# Tuning a minibinder along a strand edge

The surface our binder covers has two parts: the exposed edge of a β-strand and, beside it, a largely hydrophobic patch formed by a helix and neighboring strands. It belongs to an ATP-binding protein from Spongiactinospora. The 74-residue minibinder lays its fourth strand along that edge and rests two helices on the patch.

Target sequence: MNVQYGVRAPWIGGDTSALNWRRSFHGRVDEIGGARDFVGFLLANTRFAEQAEFAVSEFAGNALRHTISGQRGGWFCVHIGMGANGMAISDHGGPRATVCVAVRDLGGSGIPAIEVREGHESRGGLAAIAEFAVTLGCDGSPQRGHLVWAELGLPEAA

Starting binder: MKIKIKIKEIEENEFEINVKDDKGEKGSLIYTLYPDGSVDVEDHGLSAKIFKFLLKNIPELKKLREYLKAIKNA

Computed backbone of the complex, before any changes:
Amino acid sequence: MNVQYGVRAPWIGGDTSALNWRRSFHGRVDEIGGARDFVGFLLANTRFAEQAEFAVSEFAGNALRHTISGQRGGWFCVHIGMGANGMAISDHGGPRATVCVAVRDLGGSGIPAIEVREGHESRGGLAAIAEFAVTLGCDGSPQRGHLVWAELGLPEAA
Amino acid sequence: MKIKIKIKEIEENEFEINVKDDKGEKGSLIYTLYPDGSVDVEDHGLSAKIFKFLLKNIPELKKLREYLKAIKNA
């Protein structure tokens, strides 16, 4: 189990990322397909595409069910980031590219969306994400909203 | 497909790109290139077709294209 609670996504927001891309969506279930299409388009023809689409769908669903994002006027924001290490030359020990996908929600539940879902869901989508993601984490608070994120990629020695 | 594009440099190396296609659909993005070579994109509703067109034809987005290509090689 590689779930991280209260841990900031290490490279969403530009600190260590070579690329950060974000798009906001209205807080309705019918927007989840668009969120999947967004990440699938950006990651088209990569090994990350299906995993990113699945993760974003589950994260967006959680945001809608458990936070203000799902209320009238709510929204959620999908982030895609790539670490600076992913742009390095990999000729003899350089790190391979890693991709992070994330959803920012509006909070307001008093309980982080990933934590609530894990406590209520037996073996749902978060468990599946934890099986293929390098790490799965959540950061933020009910007051500021949460960023639920999954780092996708292959460890150098794994 | 016929696409109208307006590019405005908001600040040094920060570009607002507004797009309208021949069916009246609109989209925009804010593209920032930082001194260390990193890129930030805020996307406001670009379709996949329009975005592929922009990546291919807009010189300011060349760095973004390089990063997306690098992901495919990982």
């Amino acid at each position: 189990m590689n779930v991280q609670y209260g841990v900031r996504a290490p490279w969403i927001g530009g600190d260590t990322s070579a690329l950060n891309w974000r798009r906001s969506f209205h807080g309705r279930v019918d927007e989840i397909g668009g969120a999947r299409d967004f990440v699938g388009f950006l990651l088209a023809n990569t090994r990350f595409a299906e995993q990113a689409e699945f993760a974003v769908s589950e994260f967006a669903g959680n945001a809608l069910r458990h936070t203000i994002s799902g209320q009238r006027g709510g929204w959620f924001c999908v982030h895609i980031g790539m670490g600076a290490n992913g742009m390095a030359i990999s000729d003899h020990g350089g790190p391979r590219a890693t991709v992070c996908v994330a959803v920012r929600d509006l909070g307001g539940s008093g309980i982080p969306a990933i934590e609530v879902r894990e406590g209520h869901e037996s073996r749902g989508g978060l468990a599946a994400i934890a099986e293929f993601a390098v790490t799965l984490g959540c950061d933020g608070s009910p007051q500021r909203g949460h960023l639920v994120w999954a780092e996708l990629g292959l460890p150098e020695a794994a | 497909m016929k696409i109208k594009i307006k590019i405005k440099e908001i600040e040094e190396n920060e570009f607002e790109i507004n797009v309208k296609d021949d069916k009246g659909e609109k989209g925009s993005l804010i593209y920032t290139l930082y001194p260390d070579g990193s890129v930030d994109v805020e996307d406001h509703g670009l379709s996949a077709k329009i975005f592929k067109f922009l990546l291919k034809n807009i010189p300011e987005l060349k760095k973004l294209r390089e990063y997306l290509k690098a992901i495919k090689n990982a």

Every structure and effect described here is a model's prediction, and none has been checked at the bench. In each round, a script mutates the running best and the result is compared against it.

## Round 1: D43->V

The binder's D43, on the pairing strand, touches target W21 and R23, hydrogen-bonds to W21, forms a salt bridge with R23 and pairs with the R22 backbone. As a result of D43->V, predicted affinity increases, and this becomes the running best.

V43 keeps the backbone pairing and lies against target R23. The pose shifts: binder F51, L55 and L68 gain contact with target F38, F41 and L19, respectively, while a few contacts go, including binder D40's salt bridge to target R22. A nonpolar residue here may let the helices settle better onto the patch.

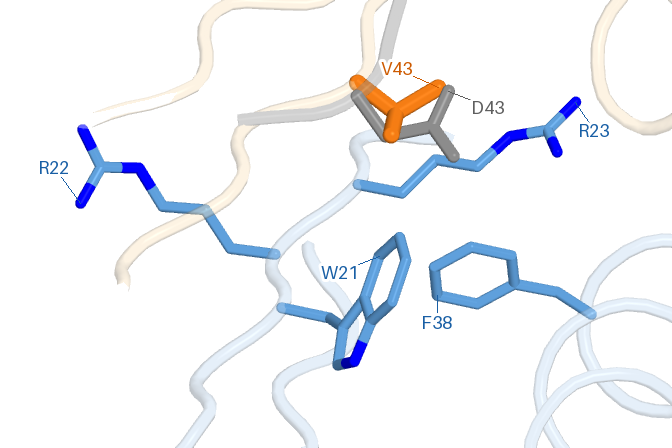
D43->V near target W21, R22, R23 and F38, with the old side chain gray, the new one orange and target residues blue. Dashes in these pictures mark polar contacts in a single prediction; the text counts only contacts that most of the models share.

## Round 2: G45->S + L55->A + N73->H

In the binder, G45 grazes target R23, L55 rests on target W21 and F41, and N73 has no lasting partner. These mutations are predicted to leave the binder holding the target far less tightly.

The model finds no convincing placement for it. Lost leucine packing could be responsible, as could a loop that needs glycine's flexibility.

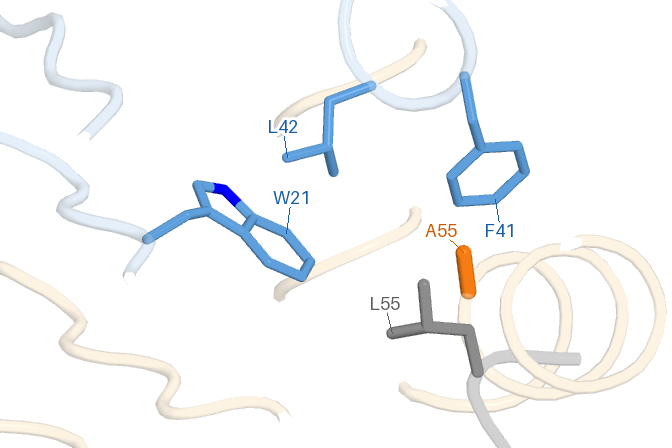
L55->A beside target W21, F41 and L42.

## Round 3: I71->E + K72->H

On the binder's second helix, I71 contacts target L19 and M82. Binder K72 hydrogen-bonds to the backbone of target L42 and A44 and leans on L43 and T46. After these mutations, the binder is expected to bind much more loosely.

E71 has no stable contact, and H72 reaches only target N45. A charge probably suits this greasy spot poorly, though the lost hydrogen bonds may matter too.

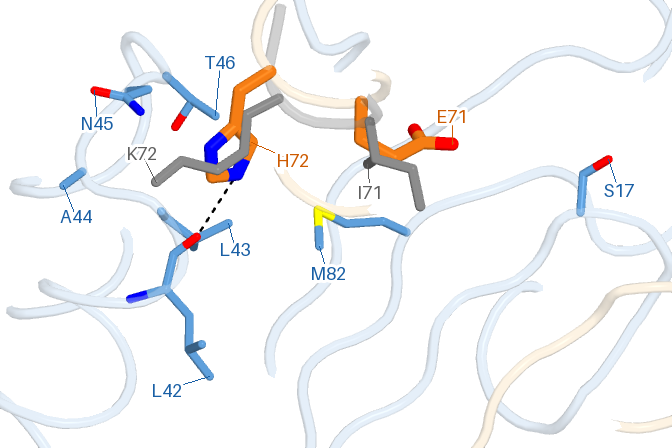
I71->E + K72->H near target L42, A44, N45 and M82.

## Round 4: L64->F + A70->V + K72->M

Binder L64 sits on target L19 and W21, binder A70 brushes target A88, and binder K72 bonds to the backbone of target L42 and A44. The predicted effect on binding is strongly detrimental.

F64 keeps the same partners, V70 meets target M87, and M72 touches target L43 and T46 but cannot donate side-chain hydrogen bonds. Binder L68 and I71 lose target L19. Crowding and the missing donor are both plausible causes.

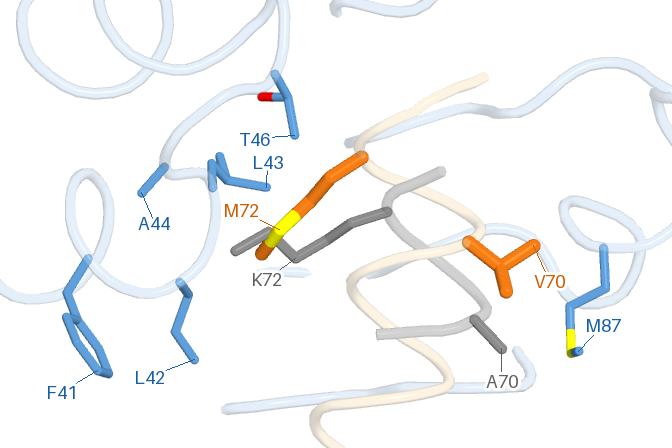
A70->V + K72->M near target L42, A44, T46 and M87.

## Round 5: E42->T + V43->T

Binder E42 lies against target R22 and forms a salt bridge with it, while binder V43 pairs with the R22 backbone and touches R23. With these mutations, expected affinity falls sharply.

No reliable pose emerges. Threonine usually suits strands, so the trouble may be the lost charge at 42, the added hydroxyl at 43, or both.

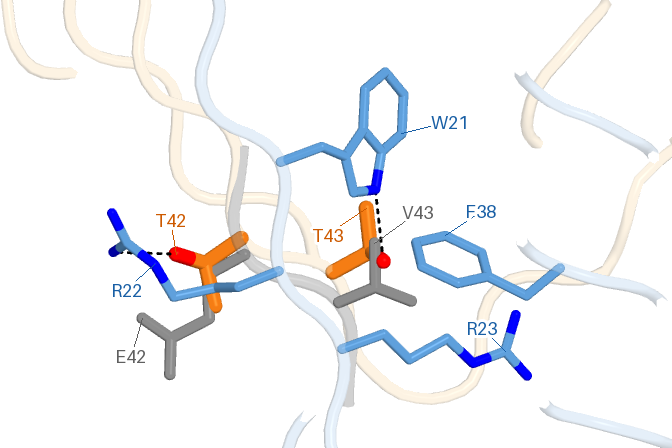
E42->T + V43->T beside target W21, R22, R23 and F38.

## Round 6: K52->D

K52, on the binder's first helix, rests on target F41. As modelled, K52->D leaves the binder gripping the target less tightly.

D52 still touches that ring, and binder V43 gains target F38, but binder K72 loses its contacts with target L42, L43 and A44. Lysine's long carbon chain may make a better cover for an aromatic ring than a short carboxylate does.

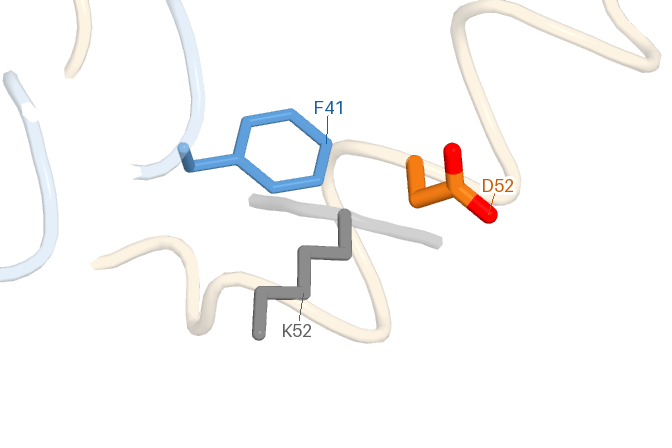
K52->D beside target F41.

## Round 7: V41->W

Binder V41 pairs with the backbone of target N20 and R22, and its side chain meets target W21. After V41->W, the binder is predicted to bind far more weakly.

The model cannot place it with confidence. Tryptophan is presumably too bulky to fit while the strands stay close enough to pair.

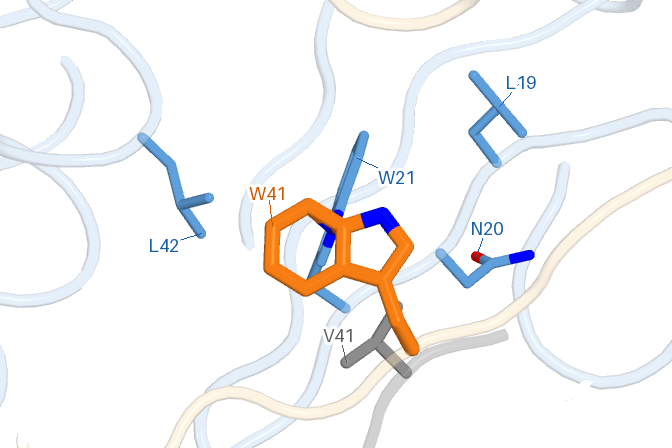
V41->W among target L19, N20, W21 and L42.

## Round 8: D40->S + K52->D

Binder D40 hydrogen-bonds to target N20, and binder K52 lies on target F41. The computed effect of the pair on binding is unfavorable.

S40 only skims target N20 and R22, while D52 stays on F41. Since K52->D was already a predicted setback alone, serine offers no rescue, and its own cost is unclear.

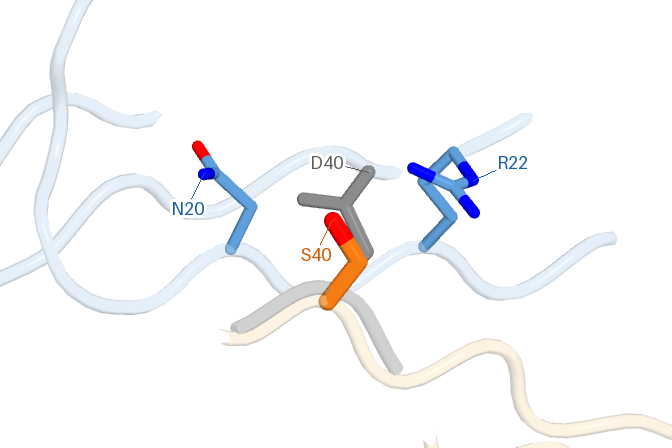
D40->S beside target N20 and R22.

## Round 9: K72->Q

Binder K72 donates hydrogen bonds to the backbone of target L42 and A44 and touches L43 and T46. With K72->Q, predicted affinity roughly holds, and the running best keeps its lysine.

Q72 bonds to the backbone of target F41 and L42 instead, and binder L68 gains contact with target L42. A long, flexible donor seems sufficient at the end of this target helix, charged or not.

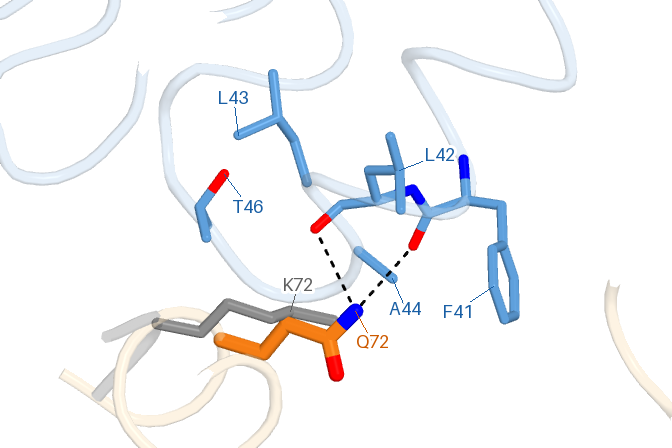
K72->Q near target F41, L42, L43, A44 and T46.

## Round 10: S38->T + Y67->L

Binder S38 touches target A18, and binder Y67 touches target L19. These mutations are expected to leave the binder holding on more tightly, and both enter the running best.

T38 only brushes target S17, A18 and N20, while L67 nestles against target A18 and L19. Threonine may steady the strand, and leucine may fit this nonpolar corner more neatly, but neither is tested alone.

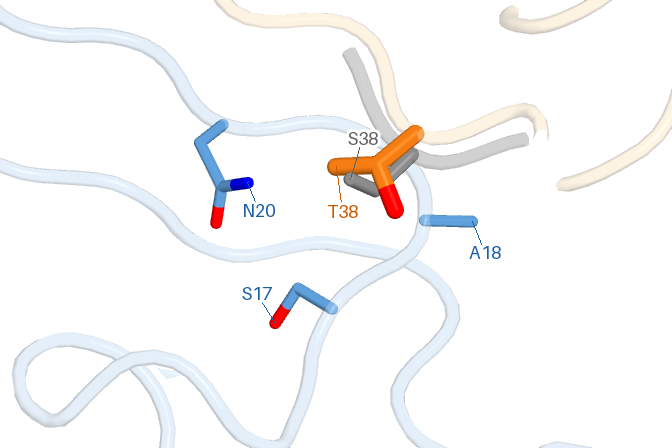
S38->T beside target S17, A18 and N20.

## Round 11: K49->E + I71->F + K72->Q

Binder K49 has no regular partner, binder I71 now touches target L19, M82 and G83, and binder K72 bonds to the backbone of target L42 and A44. After these mutations, the binder is predicted to bind tighter, and all three are carried forward.

F71 fits among target L43, T46, F48, M82 and V99. Q72 bonds to the backbone of target F41 and L42, and E49 stays clear of the interface. Binder L68 gains target W21 and L42, while binder L67 largely lets go of target L19. K72->Q alone made little difference earlier, so a better-filled pocket is an appealing explanation, although F71 is never isolated.

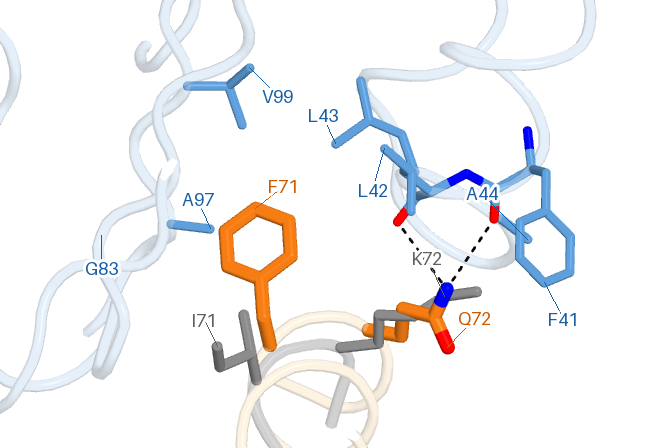
I71->F + K72->Q near target F41, L42, L43 and V99.

## Round 12: I10->L

I10, on the binder's first strand, makes no sustained contact with the target. The predicted effect of I10->L on binding is about neutral, and the mutation is not kept.

L10 also stays off the target, as one might expect of a conservative swap away from the interface.

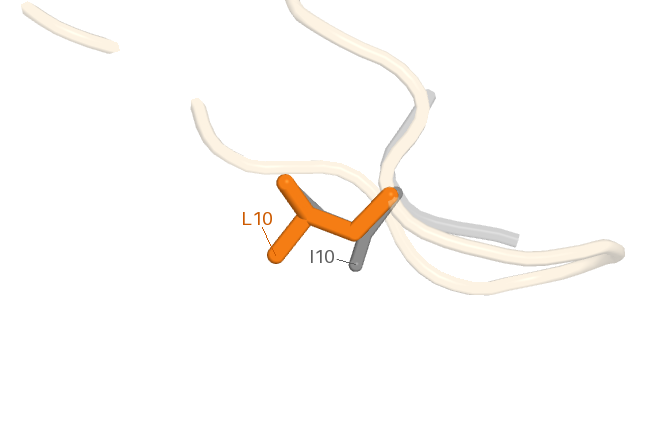
I10->L, with no target residue close enough to draw.

## Round 13: F51->Y + L68->M

Binder F51 contacts target W21, F38, F41 and L42, and binder L68 contacts target W21, L42 and M82. As a result of these mutations, modelled affinity drops steeply.

Y51 retains only target F38 and F41. M68 adds target L19 and binder V43 reaches target W21, but binder Q72 loses its hydrogen bonds to the target backbone. Tyrosine's hydroxyl may be hard to bury here, or methionine may nudge the second helix out of place.

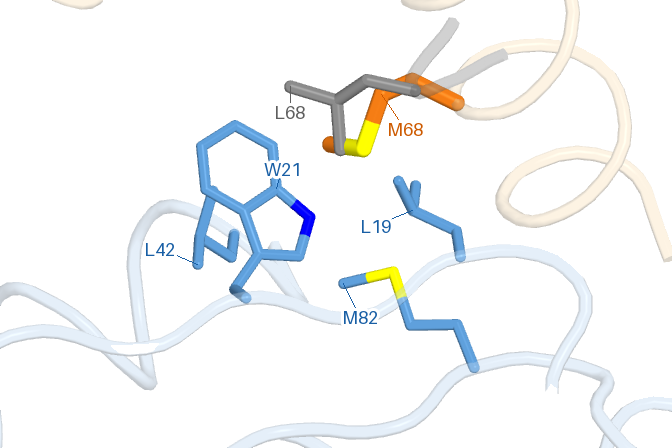
L68->M among target L19, W21, L42 and M82.

## Round 14: L46->A

L46, in a binder loop, hydrogen-bonds to target R23 through its backbone. L46->A is predicted to leave the binder attached less tightly.

A46 makes the same bond, so the contacts do not explain the loss. The leucine may support the loop from within the binder.

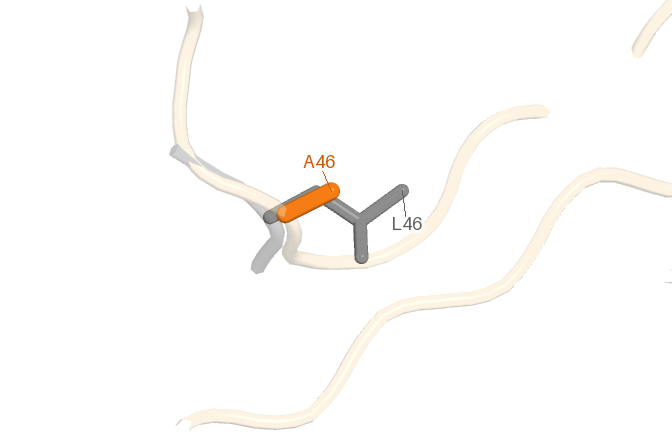
L46->A, with no target residue close enough to draw.

## Round 15: L46->A + F51->I

Binder L46 offers its backbone to target R23, and binder F51 sits among target W21, F38, F41 and L42. After this pair, the binder is expected to bind more loosely.

A46 keeps its bond, but I51 reaches only target F38 and F41. Contact with target W21 is lost by binder L68 and gained by binder V43. Isoleucine seems to cover less of the patch, yet L46->A alone could account for the decline.

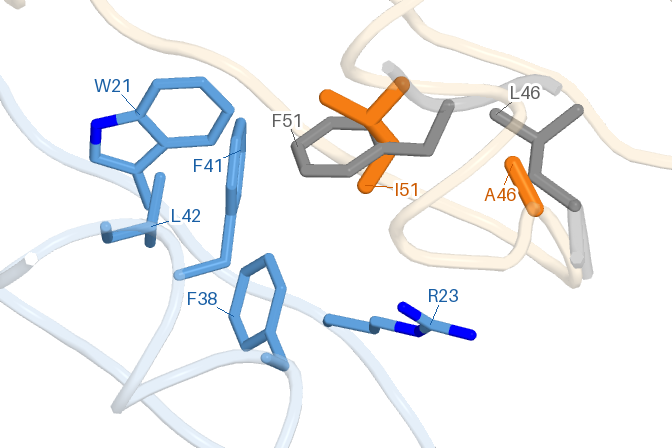
L46->A + F51->I near target W21, R23, F38, F41 and L42.

## Round 16: L67->A

Binder L67 makes only glancing contact with target L19. The computed effect of L67->A on binding is detrimental.

A67 grazes the same residue. Binder Q72 gains target T46, but binder L64 loses target L19, so leucine may help by positioning its neighbors.

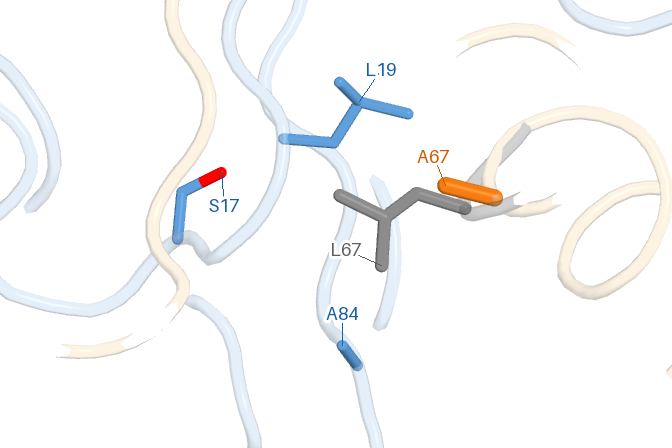
L67->A near target S17, L19 and A84.

## The best design

The overall best comes from round 11 and carries S38->T + D43->V + K49->E + Y67->L + I71->F + K72->Q. It is predicted to bind far better than the starting design, with a confidently modelled interface.

Final binder: MKIKIKIKEIEENEFEINVKDDKGEKGSLIYTLYPDGTVDVEVHGLSAEIFKFLLKNIPELKKLRELLKAFQNA

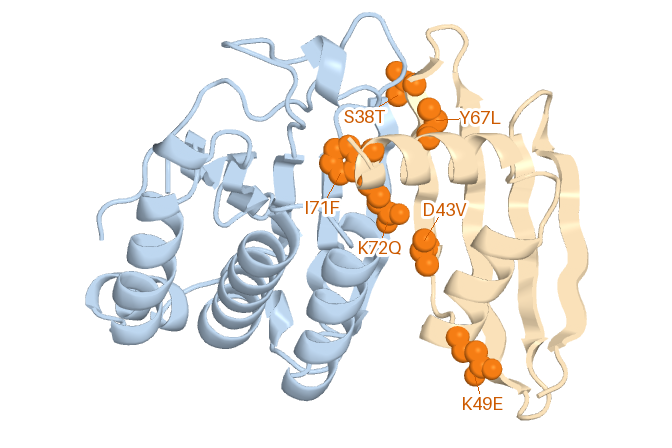
The final complex, with the target pale blue, the binder pale orange and side chains that differ from the start as orange spheres.

## What this target wants

The predictions favor a strand that pairs with the backbone of target A18, N20 and R22 through binder V39, V41 and V43. Compact, nonpolar side chains suit these positions. Between them, binder D40 and E42 supply polar partners for target N20 and R22.

On the helices, the favored design covers target L19, W21, F38, F41 and L42 with binder F51, L55, L64 and L68, while the long chain of binder K52 rests on target F41. It places a large hydrophobe, phenylalanine, at binder position 71, in the pocket lined by target L43, F48, M82 and V99. Position 72 takes a flexible hydrogen-bond donor, either lysine or glutamine.

The clearest things to avoid in the binder are tryptophan at 41, aspartate at 52, and alanine in place of leucine at 46 or 67, even though those leucines contribute little direct packing. Glutamate at 71, tyrosine at 51, and histidine or methionine at 72 also look risky, but each was tried only alongside other mutations.